Q: The target is an iron-sulfur flavoprotein from the human gut metagenome: MKILILFGSPKTNGSTAKLTGAFMKGIRKSDDVEIVHLFSLQPTPCNACGYCKAANGCSKKDLEKFMAKLEDADAVIVATPVYNLSFPAPMKALFDRFQRYYEAHFRRKIAQPITKHKKALLLVTAGDDEDDGYNIIEKAG

The starting minibinder is: MEELETVKIGEDFSLEIPKSEENILGVDIDLNGYDPEKPEEIKIENPIFKMDEEVAQIIIKEFLKYFLQIPIN

Modelled complex:
């Protein structure tokens, strides 16, 4: 299956990275896995411009390759710490960009803005992301 | 010495984590065919709660807010 991991931690060696590594260790070698580091991607927040109410896509083009990967994935893994019982800012900015799918379906009457069947997995860590003494968990592939 | 345990998330995924691991949450959410106007009908199967359950439920609700606005089939 095609697996897309949305990695929401600013740290590649913290608790979220360790949990993500544990998840990847359980994935079959035949699965196609891609990790997107959201603090590197830095999604531009939705600015409520209204473009998606009248046209497909978004007026902001920074996420076009990412959204194509999201639409093509069989499973989307949200692997993230939580800050103040909420998602880190880059993750929140990405989720707000999903407005394009909401407007496509509910306003423009597109029955299936995303046609591929999807699972969403939520892998969350809470607490201090600065645990020392553990080995750094590297992503596969 | 860290003892490991294997835990399942939904039907297709598993983790091998230390038994001492705390403050983690794992949830499988099937987004296929859900009705965004009936959020209570979202199925969550085989969750992992290694944190305070009230905190876990708050986080799950926040996550679902964004995915309930996406009509994925």
């Amino acid at each position: 299956m095609k697996i897309l991991i949305l990695f929401g931690s600013p740290k590649t060696n913290g608790s979220t990275a360790k949990l993500t590594g544990a998840f990847m260790k359980g994935i079959r070698k035949s699965d196609d896995v891609e990790i997107v580091h959201l603090f590197s991607l830095q999604p531009t927040p939705c600015n409520a411009c209204g473009y998606c109410k009248a046209a497909n896509g978004c007026s902001k083009k920074d996420l076009e390759k990412f959204m194509a990967k999201l639409e093509d994935a069989d499973a989307v893994i949200v692997a993230t710490p939580v800050y103040n019982l909420s998602f880190p800012a880059p993750m929140k900015a990405l989720f707000d960009r999903f407005q394009r799918y909401y407007e496509a379906h509910f306003r423009r009457k597109i029955a299936q803005p995303i046609t591929k069947h999807k699972k969403a997995l939520l892998l969350v860590t809470a607490g201090d992301d600065e645990d020392d003494g553990y080995n750094i968990i590297e992503k596969a592939g | 010495m860290e003892e490991l345990e294997t835990v399942k998330i939904g039907e297709d995924f598993s983790l091998e984590i230390p038994k001492s691991e705390e403050n983690i949450l794992g949830v499988d959410i099937d987004l296929n065919g859900y009705d965004p106007e009936k959020p209570e009908e979202i199925k969550i199967e085989n969750p992992i709660f290694k944190m305070d359950e009230e905190v876990a439920q708050i986080i799950i609700k926040e996550f679902l807010k964004y995915f309930l606005q996406i009509p994925i089939n």

A: All structures and effects on binding here are computed, not measured.

Q: Is predicted binding lower or higher after L15F and F63L?

A: Neither; essentially the same, so the starting design remains the template. At binder position 15, phenylalanine keeps leucine's contacts with target Ala22 and Phe23 but loses Leu19. On the binder's helix, Leu63 meets target Val78, Phe87 and Leu122 as Phe63 did, and adds Phe95. This hydrophobic patch appears not to require an aromatic ring.

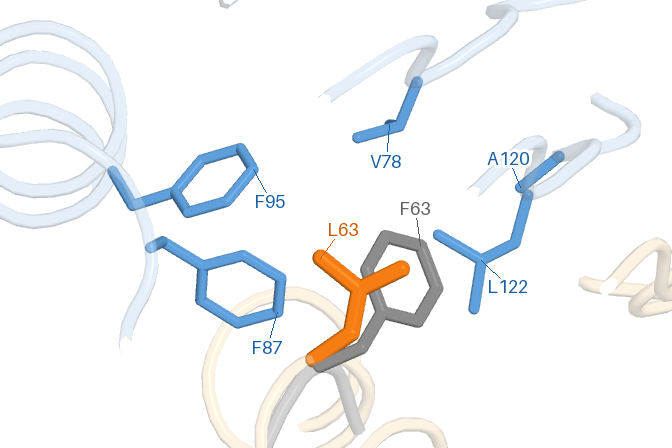
F63L among target Val78, Phe87, Phe95 and Leu122, with the old side chain gray, the new one orange and target residues blue. The close-ups each come from a single predicted structure, whose polar contacts are dashed; the discussion ignores those that don't recur across predictions.

Q: What happens to binding with I24L and M51E?

A: It likely goes down, and the pair is dropped. Either side chain at binder strand position 24 rests on target Leu19. The binder's loop residue Met51 grazes target Val124 and Ala126, while Glu51 makes no lasting contact, and binder Asn23 loses its backbone hydrogen bond to Ala126. A charge near these nonpolar residues may be the cost.

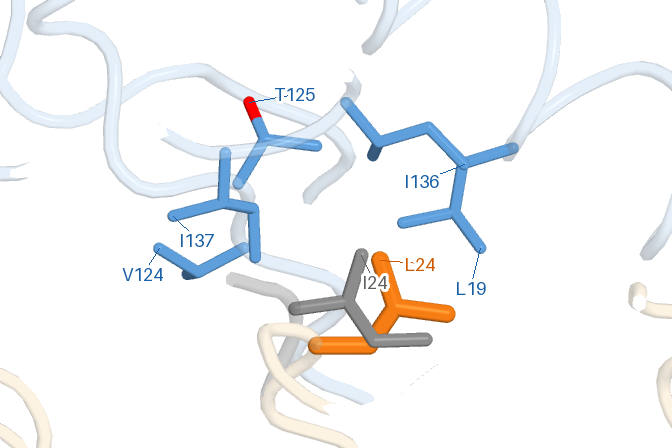
I24L with target Leu19, Val124 and Thr125.

Q: True or false: E11Q and I58V change predicted binding very little.

A: True, and the template stays. Binder loop position 11 only brushes target Lys119, charged or not. On the helix, the smaller Val58 still reaches target Leu85, as isoleucine did.

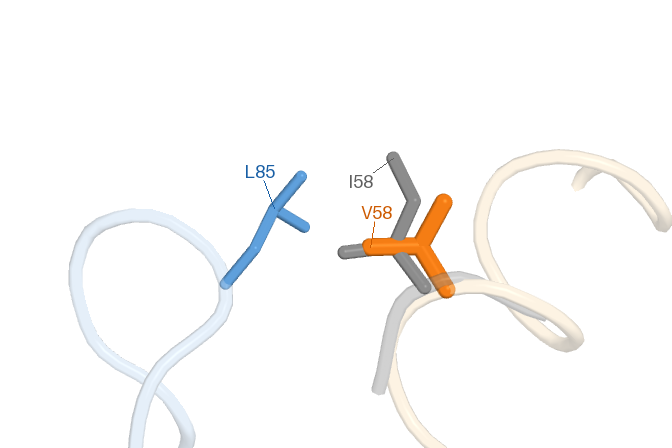
I58V beside target Leu85.

Q: Does the variant with D12Q and I24V hold the target more tightly?

A: Seemingly not; its predicted grip stays similar, and neither is kept. Binder Asp12 lies against target Met1 and forms a salt bridge with Lys119, whereas Gln12 hardly reaches either, so that bridge looks dispensable. Val24 preserves the contact with target Leu19.

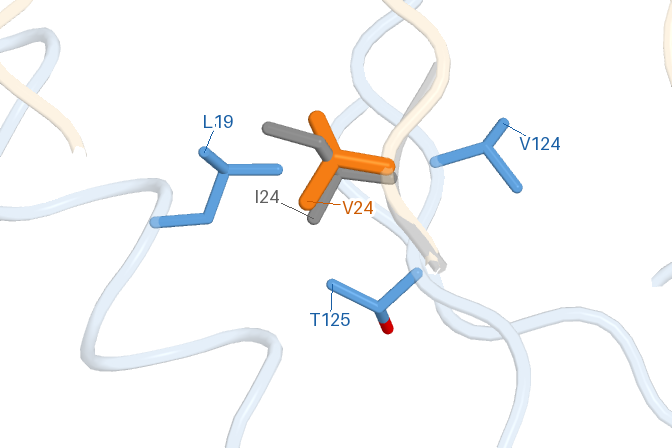
I24V with target Leu19, Val124 and Thr125.

Q: If the binder carried S14Y and Q69S, would binding get stronger?

A: No, it is expected to stay about the same, so the template stands. Binder strand position 14 only skims target Ala22, Phe23 and Gly26, even as tyrosine. On the helix, Ser69 replaces glutamine's faint contacts with packing and a backbone hydrogen bond to target Tyr102, to no evident advantage.

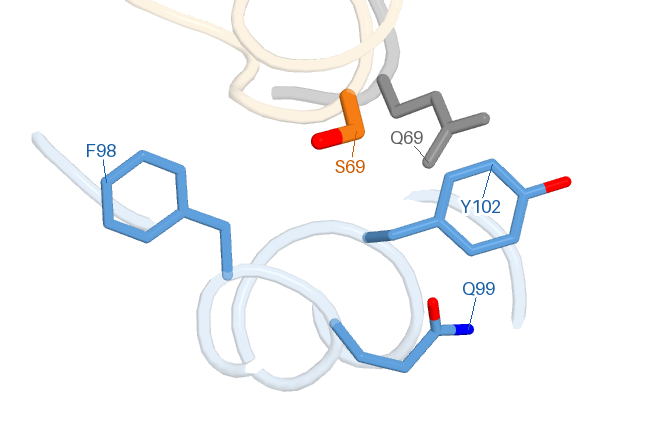
Q69S near target Phe98, Gln99 and Tyr102.

Q: Any binding benefit from E16R and I58V?

A: No predicted benefit or harm, and neither is adopted. Binder strand position 16 scarcely meets target Ala22 with either charge. Val58 this time loses steady contact with target Leu85, suggesting that this contact contributes little.

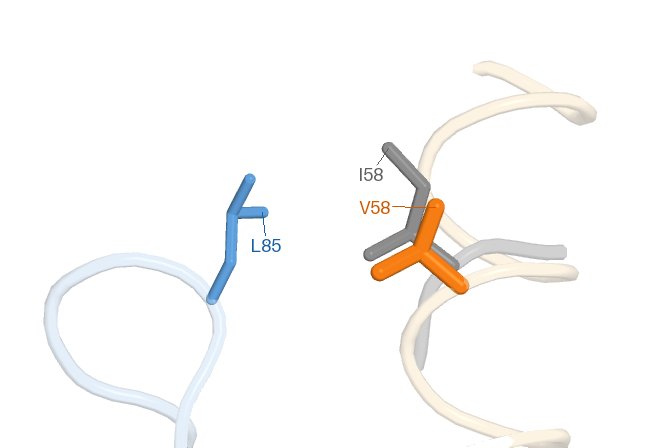
I58V and target Leu85.

Q: Is predicted binding lower or higher after E16K and N32P?

A: Much lower, and both are discarded. In the template, the binder's loop residue Asn32 hydrogen-bonds to target His117 and the backbone of Lys118. The variant has no reliable placement on the target, so its contacts cannot be read. Since a positive charge at 16 was just tolerated, proline is the likelier cause: it restricts the backbone and cannot donate a hydrogen bond.

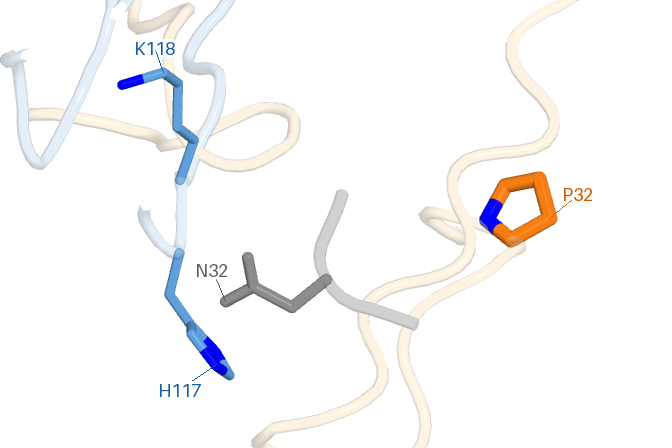
N32P near target His117 and Lys118, with the variant overlaid on the template's pose.

Q: What happens to binding with I58Y, Q69T and I72Q?

A: It likely stays put, as does the template. Binder Tyr58 takes over isoleucine's contact with target Leu85, and Thr69 settles against target Tyr102. In the binder's tail, Ile72 touches target Ile114 and Lys118; Gln72 gives up the first but hydrogen-bonds to the backbone of the second, perhaps an even trade.

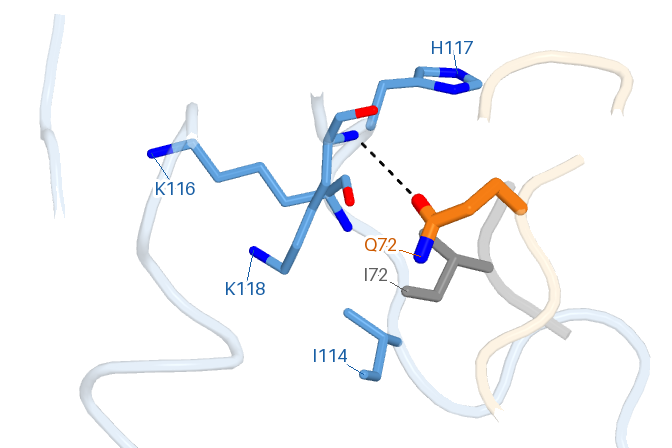
I72Q with target Ile114, His117 and Lys118.

Q: True or false: G26I and D30N change predicted binding very little.

A: False; it improves greatly, and this becomes the template. Binder Gly26 sits in the strand that pairs with the target's strand, but with no side chain it hardly touches target Leu122 and Leu123. Ile26 packs against Leu123, while in the nearby loop Asn30 loses aspartate's slight contact with target Lys118. Isoleucine plausibly covers bare hydrophobic surface and steadies the strand, though the two changes are not tested apart.

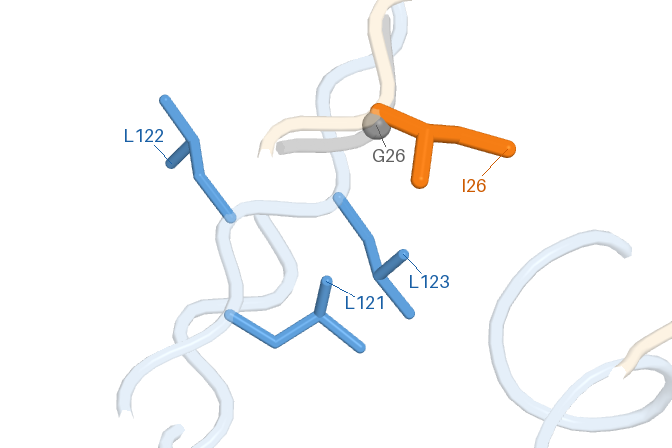
G26I against target Leu121, Leu122 and Leu123.

Q: Does the variant with N32D and E62Q hold the target more tightly?

A: Seemingly yes, by prediction, and it is the new template. Binder position 32 now has no stable target contact as either residue. On the helix, Glu62 leans on target Phe87, whereas Gln62 hydrogen-bonds to the backbone of target Leu85. Binder Ile59, Phe67 and Gln69 also gain contacts. A neutral amide may suit this nonpolar area better than a charge, although Asp32 could contribute.

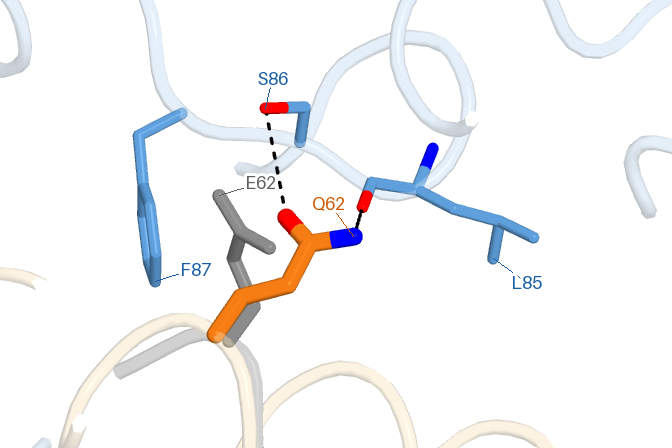
E62Q by target Leu85, Ser86 and Phe87.

Q: If the binder carried L15F, F63W and N73E, would binding get stronger?

A: No, it is predicted to weaken sharply, so all three are rejected. Binder Phe15 keeps leucine's contacts with target Ala22 and Phe23. Trp63 leaves target Val78 and Phe95 for Ala120 and Leu121, and neighboring binder contacts shift, suggesting that it is too bulky. At the binder's end, Glu73 loses Asn73's hydrogen bonds to target His117 and Lys118. Either loss could matter.

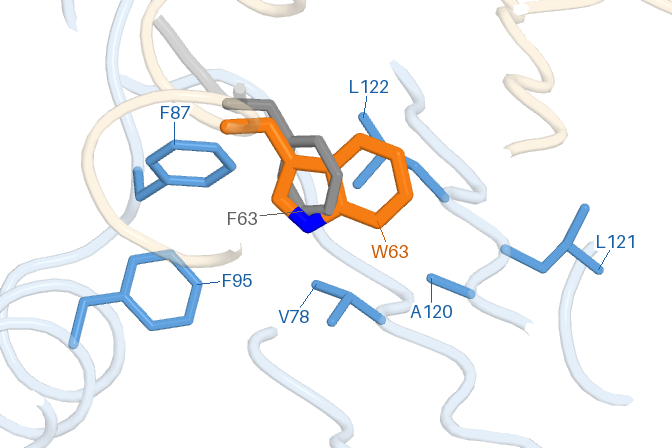
F63W among target Val78, Phe87, Phe95, Ala120, Leu121 and Leu122.

Q: Any binding benefit from S14E and Q69K?

A: No benefit and no harm are predicted; the template is unchanged. Binder position 14 remains peripheral. Lys69 exchanges glutamine's hydrogen bond to the backbone of target Phe95 for a salt bridge with Asp96 and a hydrogen bond to Gln99. Such bonds may add little where water competes for them.

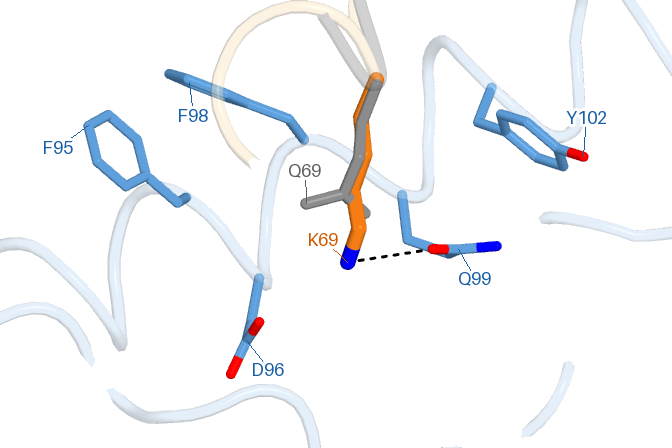
Q69K with target Phe95, Asp96 and Gln99.

Q: Is predicted binding lower or higher after S14E and I72L?

A: Neither, so these are left behind. Binder Glu14, like serine, just grazes target Phe23 and Gly26. Leu72 reproduces isoleucine's packing against target Ile114 and Lys118, though binder Asn73 loses its backbone bond to Lys118.

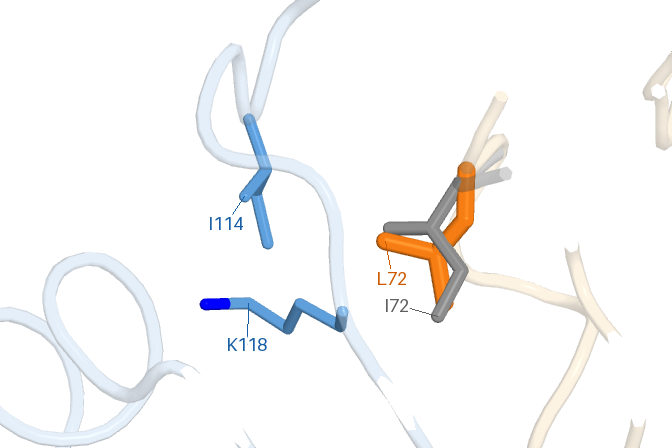
I72L between target Ile114 and Lys118.

Q: What happens to binding with K65H and F67M?

A: It likely falls steeply, and the template is retained. Binder helix position 65 has no consistent target contact before or after. Phe67 sits against target Val76 and Ala120, but Met67 holds neither, and binder Phe63 loses target Phe95. This suggests that the broad, rigid ring fills a space that flexible methionine cannot.

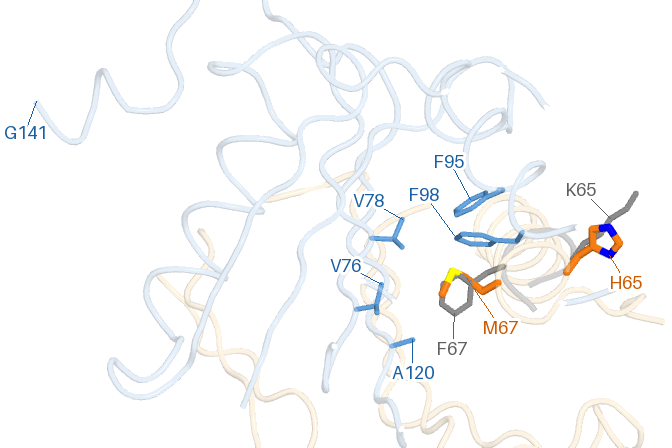
F67M, from the variant also carrying K65H, near target Val76, Phe95, Phe98 and Ala120.

Q: True or false: I24L, I26L and Q69K change predicted binding very little.

A: False; it improves, and all three enter the template. Binder Leu26 keeps target Leu123 and also reaches Leu19, from which Leu24 draws back. Lys69 trades the backbone bond to target Phe95 for a hydrogen bond to Gln99. Q69K has appeared in a neutral round and I24L in an unfavorable one, so Leu26's wider reach is an appealing but unproven explanation.

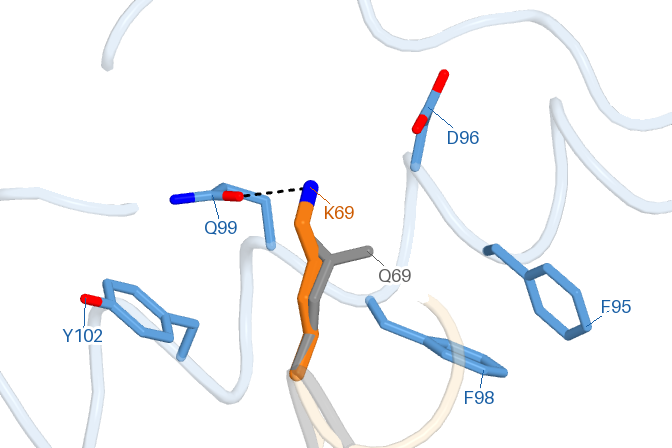
Q69K near target Phe95, Asp96, Gln99 and Tyr102.

Q: Does the variant with D12N and K69R hold the target more tightly?

A: Seemingly not; the modelled grip is similar, and neither is carried forward. Binder Asn12 keeps target Met1 but loses the salt bridge to Lys119, again at no apparent cost. Arg69 keeps the hydrogen bond to target Gln99 and adds contact with Tyr102.

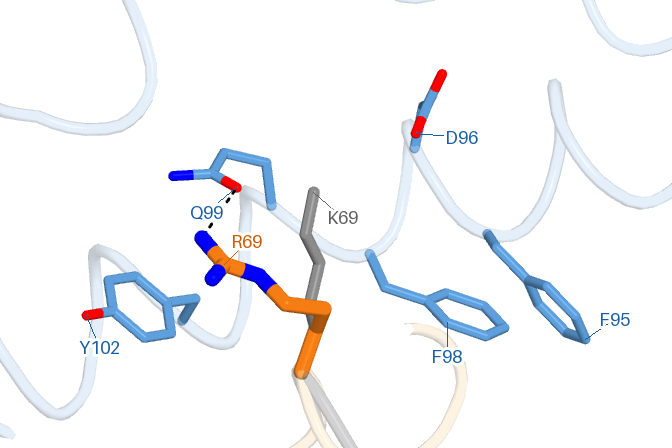
K69R with target Gln99 and Tyr102.

Q: Which design comes out best overall?

A: The one carrying I24L, G26L, D30N, N32D, E62Q and Q69K, which is predicted to bind far better than the start: MEELETVKIGEDFSLEIPKSEENLLLVDINLDGYDPEKPEEIKIENPIFKMDEEVAQIIIKQFLKYFLKIPIN

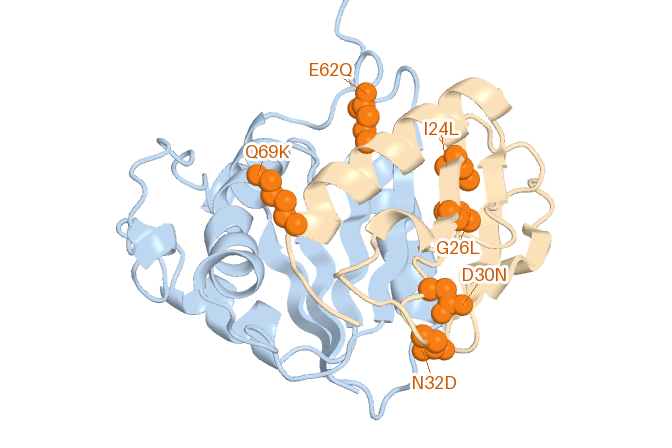
The final complex, with the target pale blue, the binder pale orange and side chains that differ from the start as orange spheres.

Q: What does this target want from a binder?

A: The predictions favor a paired strand and a hydrophobic helix face. Binder residues 23, 25, 27 and 29 form backbone hydrogen bonds with target Ala126, Val124, Leu122 and Ala120. Within that strand, position 26 does best with an aliphatic side chain covering target Leu123, and the leucine in the best design also meets Leu19. Binder Phe13 and Leu15 pack around target Phe23.

On the helix, the predictions favor phenylalanine or leucine at 63 and phenylalanine at 67, with Tyr66 alongside, against the target patch that includes Val76, Val78, Phe87 and Phe95. Neutral glutamine appears to suit 62, and Asn73 ties the tail to target His117 and Lys118. Binder positions 12, 14, 58, 69 and 72 accept varied side chains, and extra polar contacts there bring no clear gain.

The changes to avoid, each suspected from a round with several changes, are proline at 32, glutamate at 51 or 73, tryptophan at 63 and methionine at 67.